# Antibody mutations against a Chloroflexota aspartic protease

The target was a retroviral-like aspartic protease family protein from Chloroflexota, possibly a single domain of it. Its site comprised the stretch from near the N-terminus through a glycine- and proline-rich loop, a C-terminal turn, and neighbouring strands.

Target sequence: MTISFEYDSGYPGPAFPVMEISLSNHKGEHLTAVTAYIDTGSDASTIPLAILGQIAARHLDHRWARAIEGTRYAVNTYLVTIHIGSEQLNGIQVIANEHTDEVIIGRDVLNQLHLTLDGLGLTTTISQLDS

Starting antibody Fv: VH: QVQLQQSDAELVKPGASVKISCKASGYTFILYPMHWVKQKPEQGLEWIGYIIPGSGKAKYNEKFKGKATLTADKSSSTAYMQLNSLTSEDSAVYFCKMGYPGYWGQGTTLTVSS VL: DIVMTQSQKFMSTSLGNRVSVTCKASQNIFKRLAWFQQKPGQSPKTLIYSASTRFSGVPDRFTGSGSGTDFTLTINNVQSEDLAEYFCQQNQKKPLTFGGGTKLEIK

Backbone model:
């Protein structure tokens, strides 16, 4: 079974690959639907602080994150559950974003998916195994 | 520099079809959907739909399904809109527009009169 | 469909003044809103995208604000070339929809 999403053609510049997900706290409470931007260059997923507050996500700790050029910086992290179609990814430690409203999905989530980015069709496809 | 050059104004009879072109230059054509917008005097703007040039797939505002057909030719960087079964209600200026926040074509005036 | 409402159809002002054009969405569109300027006899031009970000080449006297359902385009220090009609558009949900427009006159 597969699900597909059109790239965000309203994003400035070339259309941006996205997926539609839902976010909840670690208990599955306060489910909130969002559009997530796919960023294979990011180690960790990043969620706006306002959304983390809305779902009452538990603050965990601060940790180091790494930019592509290797620079390390401290960030605040929160515990969330990420819902993608019928799948859920529990216990994801995400970085708080205090500056934008964008939800960024990094390799902490992407590496748990069979993902296809179809640039000619401007379509994201996620393959889900039905067991 | 981005340019969207639309075909010339058309005067057509009711019941006919017309095909409006939009030639893109100054950017990579397949990176952006091409949108089409209808403007009637004093009635504002209506989104018709878009074409994804890389796949040839289109999405339509439900109001324009059956009226409009969107296509694209990747080799010439040109998008097309065909309007069928024309009536006086189709008289308008039609714009192509590259993706968001995109550039606009100069407009093509369509006049449908008997 | 998401209805975009620009309650002021006409506005008149003098050179150098500040004007605000409003746009209301019938449901939450977050910041998925653009502002366009259309001068008489011309095609529209993009002014603002993502509610508050200026498009390339747009003077900083144009500012966009708002999120959710209520949005404002503010024109500071109005110039004679600002004689135009201003439209908002949402891109949160298809079909994409436009506001009815606000015509700005300069006396």
């Amino acid at each position: 079974m597969t699900i597909s999403f059109e790239y965000d053609s309203g994003y400035p510049g070339p259309a941006f690959p996205v997926m539609e997900i839902s976010l909840s706290n670690h208990k599955g409470e306060h489910l909130t639907a969002v559009t997530a931007y796919i960023d294979t260059g990011s180690d960790a997923s990043t969620i706006p602080l306002a959304i983390l507050g809305q779902i009452a996500a538990r603050h965990l700790d601060h940790r180091w994150a790494r930019a592509i050029e290797g620079t390390r910086y401290a960030v605040n992290t929160y515990l969330v559950t990420i819902h993608i179609g019928s799948e859920q990814l529990n216990g994801i430690q995400v970085i708080a974003n205090e500056h934008t409203d964008e939800v960024i999905i990094g390799r902490d989530v992407l590496n748990q998916l069979h993902l296809t980015l179809d640039g000619l069709g401007l379509t994201t496809t996620i393959s889900q195994l039905d067991s | 520099q981005v340019q969207l050059q639309q075909s010339d104004a058309e005067l057509v009879k009711p019941g006919a079809s017309v095909k409006i072109s939009c030639k893109a230059s100054g950017y990579t054509f397949i990176l952006y959907p091409m949108h089409w917008v209808k403007q009637k005097p004093e009635q504002g703007l209506e989104w018709i739909g878009y074409i994804i040039p890389g796949s040839g797939k289109a999405k339509y505002n439900e109001k324009f399904k059956g009226k409009a057909t969107l296509t694209a030719d990747k080799s010439s960087s040109t998008a097309y809109m065909q309007l069928n079964s024309l009536t006086s209600e189709d008289s308008a200026v039609y714009f192509c527009k590259m993706g968001y926040p995109g550039y606009w074509g100069q407009g093509t005036t369509l006049t449908v009169s008997s | 469909d998401i209805v975009m409402t620009q309650s002021q159809k006409f506005m008149s002002t003098s050179l150098g003044n500040r004007v605000s054009v409003t746009c209301k969405a019938s449901q939450n569109i977050f910041k998925r809103l653009a502002w366009f300027q259309q001068k008489p006899g011309q095609s529209p031009k993009t002014l603002i995208y993502s509610a508050s970000t200026r498009f390339s080449g747009v003077p900083d006297r144009f500012t966009g604000s708002g999120s959710g359902t209520d949005f404002t385009l503010t024109i500071n220090n109005v110039q004679s070339e600002d004689l135009a009609e201003y439209f908002c558009q949402q891109n949160q949900k298809k079909p994409l929809t436009f506001g009815g427009g606000t015509k700005l006159e300069i006396k």

Numbering runs sequentially along each chain. All structures and binding changes were computed, and none was measured.

## VH Ile30Trp/Gly54Met

VH Ile30 and Gly54 both grazed target Leu120. Mutating them to Trp and Met gave a predicted poorer binder than the starting Fv. No reliable pose emerged, so crowding by the larger side chains was only a possible explanation.

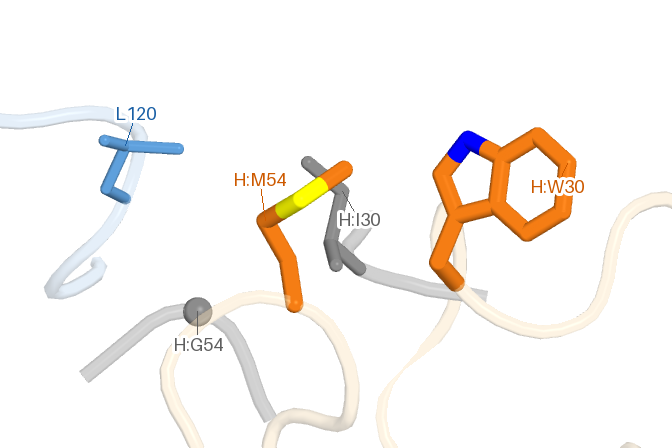
VH Ile30Trp/Gly54Met near target Leu120, with old side chains gray, new ones orange and target residues blue. Throughout, dashed lines are the polar contacts of just the one model drawn; a bond that most other predictions lack is treated as absent in the text.

## VH Tyr32Arg/Tyr100Phe

VH Tyr32 lay against target Gly13 and Pro14, while VH Tyr100 packed on Gly10 and shared a backbone hydrogen bond with Ser9. Per the model, Tyr32Arg/Tyr100Phe probably impaired recognition. The complex was unresolved, though Arg may have suited this uncharged patch less than a flat ring.

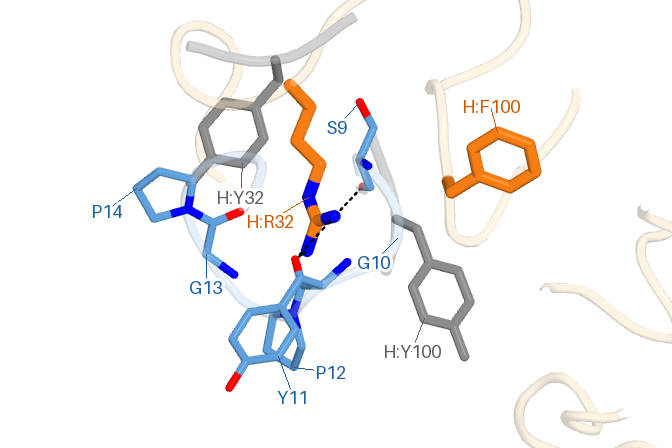
VH Tyr32Arg/Tyr100Phe beside target Ser9 through Pro14.

## VH Ile52Pro and VL Lys94Glu

VH Ile52 rested on target Gly121 and Leu122, and VL Lys94 formed a salt bridge with Glu6. With Pro and Glu in their places, binding was predicted to loosen. The pose was uncertain; either charge repulsion at Glu6 or a constrained CDR-H2 backbone could have contributed.

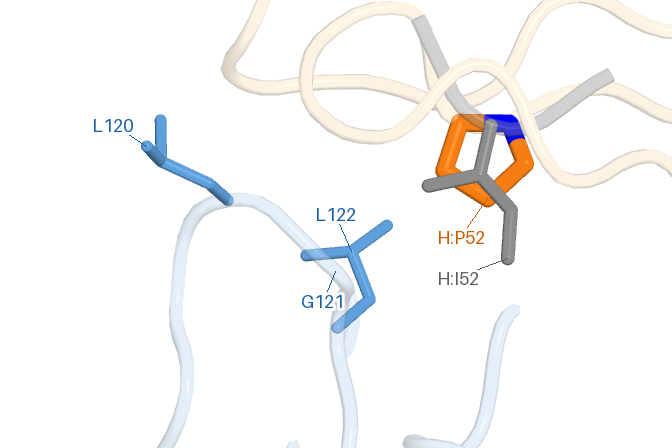
VH Ile52Pro with target Leu120, Gly121 and Leu122.

## VL Lys94Leu

This mutation alone exchanged the Lys paired with target Glu6 for a neutral side chain. The design was modelled as a poorer binder and had no dependable pose. In this background, the lost salt bridge apparently went uncompensated.

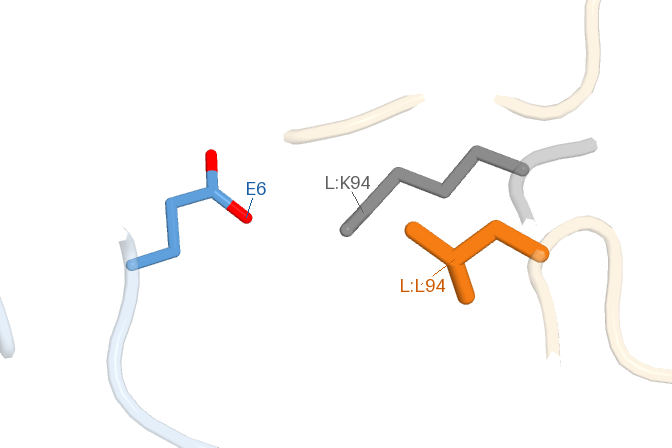
VL Lys94Leu beside target Glu6.

## VH Gly54Ala and VL Lys94Arg

Ala replaced VH Gly54 at the edge of target Leu120, and Arg replaced VL Lys94 opposite Glu6. The model suggested impaired recognition and could not place the Fv confidently. Keeping the positive charge had not sufficed, but the two mutations' effects could not be separated.

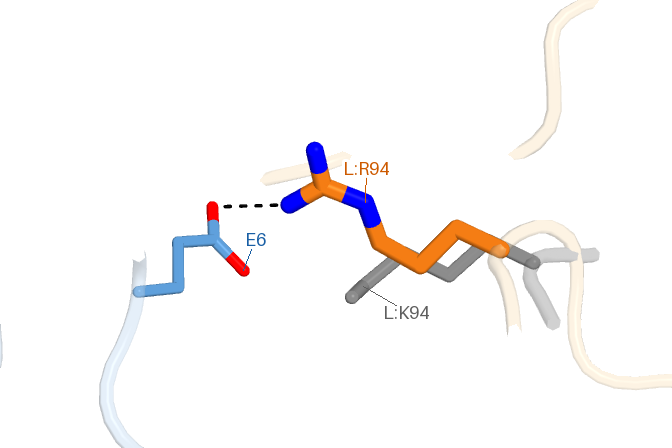
VL Lys94Arg beside target Glu6.

## VH Tyr32Phe/Pro101Phe

VH Tyr32 covered target Gly13 and Pro14, and VH Pro101 sat against Pro12. Phe at both positions was expected to make a looser binder. With no trustworthy pose, the lost hydroxyl and a reshaped CDR-H3 both remained possible causes.

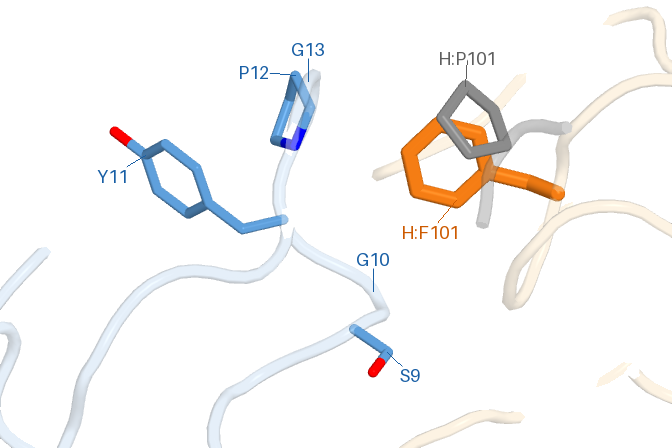
VH Pro101Phe beside target Ser9 through Gly13.

## VL Gln92Arg

VL Gln92, in CDR-L3, had no consistent target contact. Gln92Arg was predicted to give a better binder and became the current lead. Arg only brushed target Thr35, while VH Tyr100 gained a backbone hydrogen bond with Gly13. The direct contact explained little, so the benefit may have been indirect.

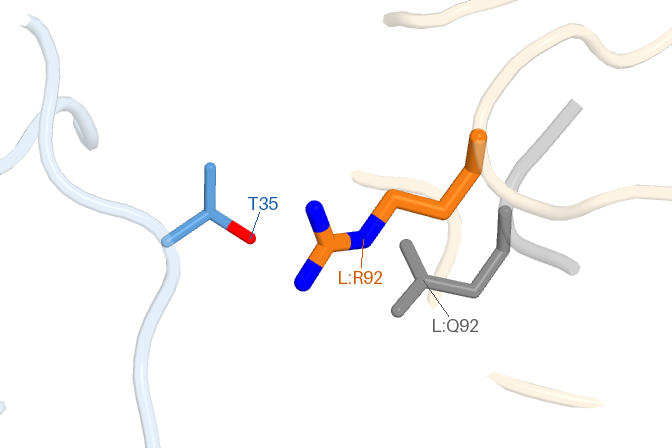
VL Gln92Arg near target Thr35.

## VH Leu31Thr/Pro33Ile

In the current lead, VH Leu31 skimmed target Pro14 and Ala15, and VH Pro33 packed against Ser9 and Leu122. Per the model, Leu31Thr/Pro33Ile greatly enhanced recognition, and both mutations were carried forward.

Thr31 settled onto Pro14, but Ile33 met Ser9 and Leu122 only lightly, and VH Ile52 lost its contact with Gly121. A shorter side chain and a backbone freed from proline may have seated CDR-H1 better, although the contacts hardly accounted for so large a gain.

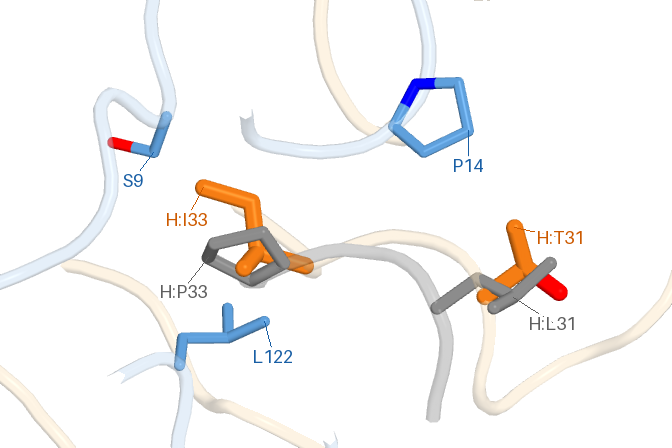
VH Leu31Thr/Pro33Ile with target Ser9, Pro14 and Leu122.

## VL Arg32Lys/Asn91Gly

VL Arg32 formed a salt bridge with target Asp8 and a hydrogen bond with Tyr37. VL Asn91 packed on Gly10 and hydrogen-bonded to its backbone. Arg32Lys/Asn91Gly made a far looser predicted binder. Lys kept both of Arg's interactions, whereas Gly lost steady contact. That pointed to Asn91 as the costlier loss, without isolating it.

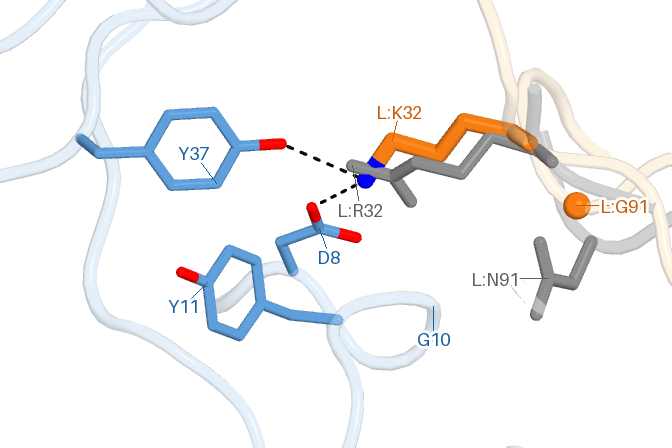
VL Arg32Lys/Asn91Gly with target Asp8, Gly10, Tyr11 and Tyr37.

## VH Gly54Tyr and VL Arg32Lys

VH Gly54, marginally touching target Leu120, became Tyr, and VL Arg32, the partner of Asp8 and Tyr37, became Lys. The design was modelled as a much poorer binder, with no credible pose. Every replacement of Gly54 had accompanied a decline, hinting that this turn needed glycine, but none had been tested alone.

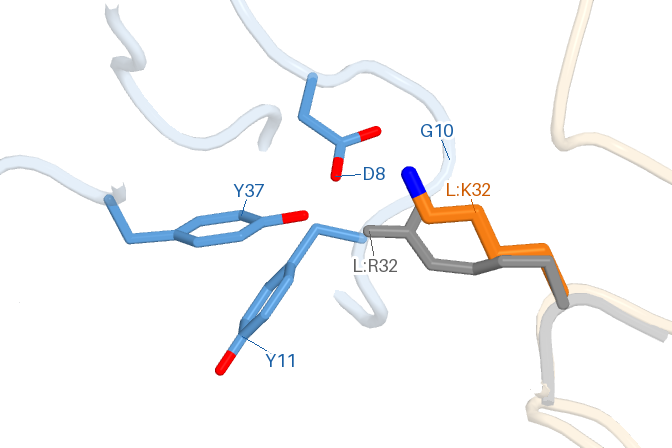
VL Arg32Lys laid onto the earlier design's pose, with target Asp8, Gly10, Tyr11 and Tyr37.

## VL Arg32Tyr/Asn91Ser/Lys94Arg

These mutations altered the VL residues that held target Asp8 and Tyr37 (Arg32), Gly10 (Asn91) and Glu6 (Lys94). The model indicated severely impaired recognition and left the pose undetermined. Tyr could not supply a salt bridge to Asp8, and Ser may have been too short to replace Asn.

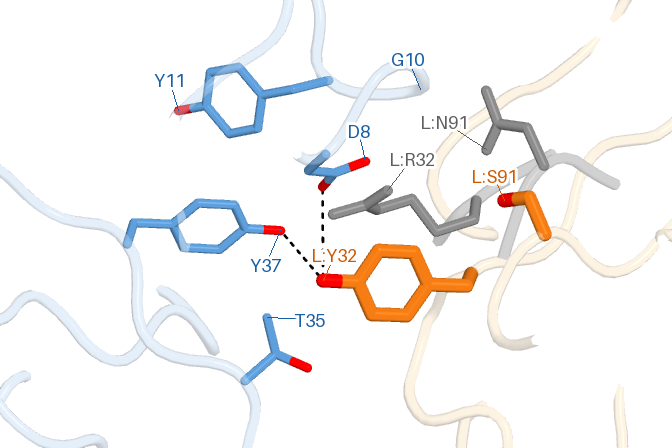
VL Arg32Tyr/Asn91Ser with target Asp8, Gly10, Tyr11, Thr35 and Tyr37.

## VH Tyr32His/Ile52Asn/Ser55Tyr

VH Tyr32 packed on target Gly13 and Pro14, VH Ile52 touched Leu122, and VH Ser55 hydrogen-bonded to the Leu120 backbone. The triple mutation was expected to loosen binding greatly. No pose was convincing, but polar Asn plausibly matched Leu122 badly, and Tyr55 may have crowded the turn.

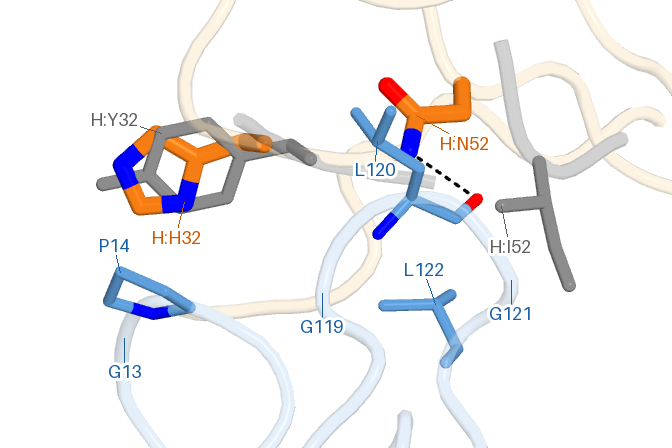
VH Tyr32His/Ile52Asn with target Gly13, Pro14 and Gly119 through Leu122.

## VL Tyr49Asn/Asn91Gln

The framework residue VL Tyr49 leaned on target Pro12, and VL Asn91 engaged Gly10. Tyr49Asn/Asn91Gln gave a far poorer predicted binder whose placement was unclear. Removing a ring from against proline, or extending the amide by one carbon, could each have spoiled the fit.

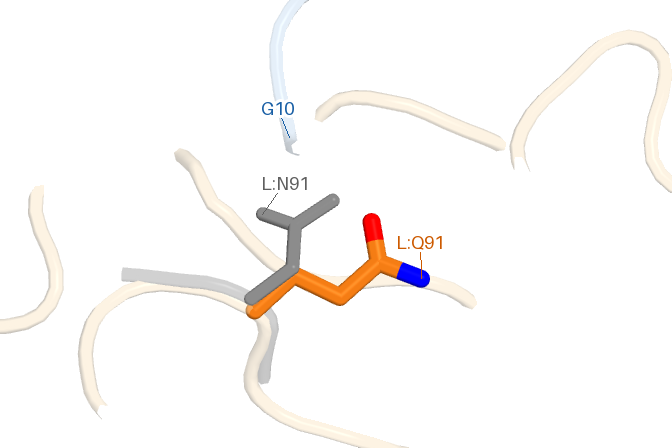
VL Asn91Gln laid onto the earlier design's pose, beside target Gly10.

## VH Ile52Tyr/Tyr100Ser and VL Lys94Leu

VH Ile52 contacted target Leu122. VH Tyr100 packed on Gly10 and Pro12 and shared a backbone hydrogen bond with Gly13, while VL Lys94 paired with Glu6. Per the model, the three mutations probably enhanced recognition, and this design became the current lead.

The pose shifted. Tyr52 spanned target Leu120 and Leu122, Ser100 lightly touched Ser9, Pro12 and Gly13, and Leu94 packed against Glu6. VH Tyr50 gained packing on Leu122, VH Ser55 packed on Leu120, and VH Lys59 hydrogen-bonded to the Gly121 backbone. Three hydrogen bonds disappeared: the backbone pairing of VH Ser55 with Leu120, VL Arg32 with Tyr37, and VL Asn91 with Gly10.

Broader burial of the two target leucines may have outweighed these losses. Lys94Leu had been unfavourable alone, so its effect either depended on the new setting or was offset by the other mutations.

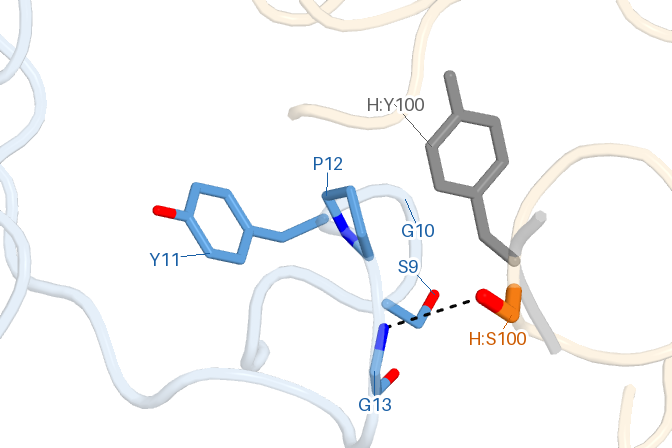
VH Tyr100Ser beside target Ser9 through Gly13.

## VH Tyr32Phe/Tyr52Phe

VH Tyr32 lay on target Gly13 and Pro14, and VH Tyr52 on Leu120 and Leu122. Removing both hydroxyls was predicted to loosen binding. Phe32 kept its contacts, but Phe52 retained only Leu122. Tyrosine's extra reach at position 52 may have mattered, though a cost at position 32 could not be excluded.

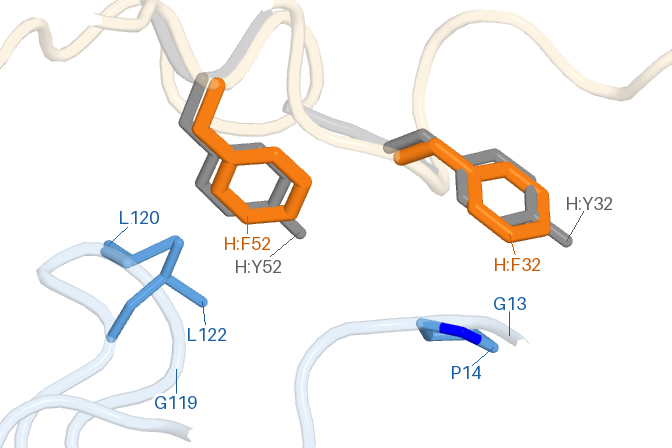
VH Tyr32Phe/Tyr52Phe with target Gly13, Pro14, Gly119, Leu120 and Leu122.

## VL Thr53Asn

VL Thr53, in CDR-L2, made no stable contact with the target. Thr53Asn was modelled as on par with the current lead and was not kept. Asn just reached target Asp101. VH Ser100 gained packing and a hydrogen bond at Gly10, while VH Pro101 lost its packing there, an exchange that may have evened out.

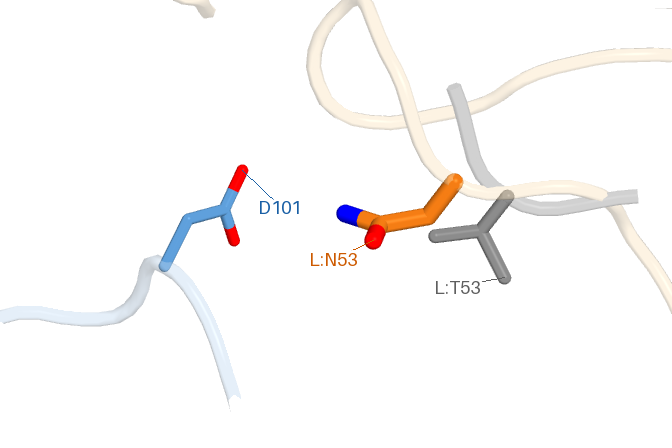
VL Thr53Asn near target Asp101.

## The final design and what the target favoured

The best design carried VH Leu31Thr/Pro33Ile/Ile52Tyr/Tyr100Ser and VL Gln92Arg/Lys94Leu. It was predicted to bind far better than the starting Fv, with moderate confidence in its interface.

Final sequence: VH: QVQLQQSDAELVKPGASVKISCKASGYTFITYIMHWVKQKPEQGLEWIGYIYPGSGKAKYNEKFKGKATLTADKSSSTAYMQLNSLTSEDSAVYFCKMGSPGYWGQGTTLTVSS VL: DIVMTQSQKFMSTSLGNRVSVTCKASQNIFKRLAWFQQKPGQSPKTLIYSASTRFSGVPDRFTGSGSGTDFTLTINNVQSEDLAEYFCQQNRKLPLTFGGGTKLEIK

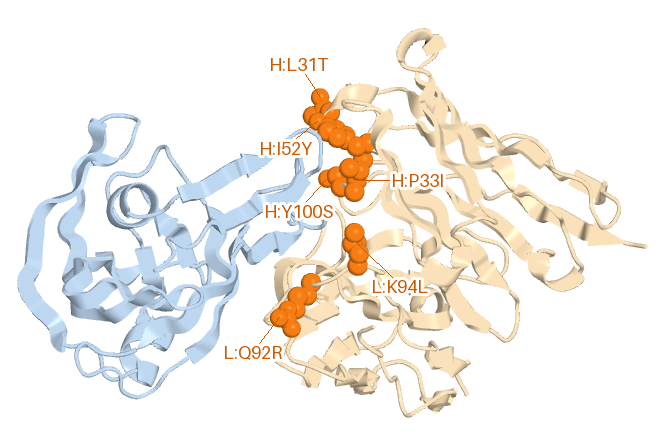
The final complex, with the target pale blue, the binder pale orange and side chains that differ from the start as orange spheres.

The predictions favoured rings and compact side chains against the target's glycine- and proline-rich loop. VH Thr31 and Tyr32 covered Pro14, VH Ile33 met Ser9, and VH Pro101 and VL Tyr49 packed on Pro12. Target Leu120 and Leu122 suited aromatic cover from VH Tyr52 and Tyr50, with small, polar VH Ser55 bonding to the backbone. VL Phe30 added packing across target Glu20 and Ala33 through Thr35.

Positive side chains matched the target's acidic residues: VH Lys59 with Glu6, VL Arg32 with Asp8, VL Arg92 with Glu20, and VL Lys31 with Asp101. VL Asn91 also hydrogen-bonded to Asp8.

The predictions argued against replacing VH Tyr32, VH Gly54, VL Arg32 or VL Asn91, and against Pro or Asn at VH position 52, although all this evidence came from combined mutations. They also discouraged removing the charge at VL position 94 on its own, since Leu was favoured only alongside VH Tyr52 and Ser100.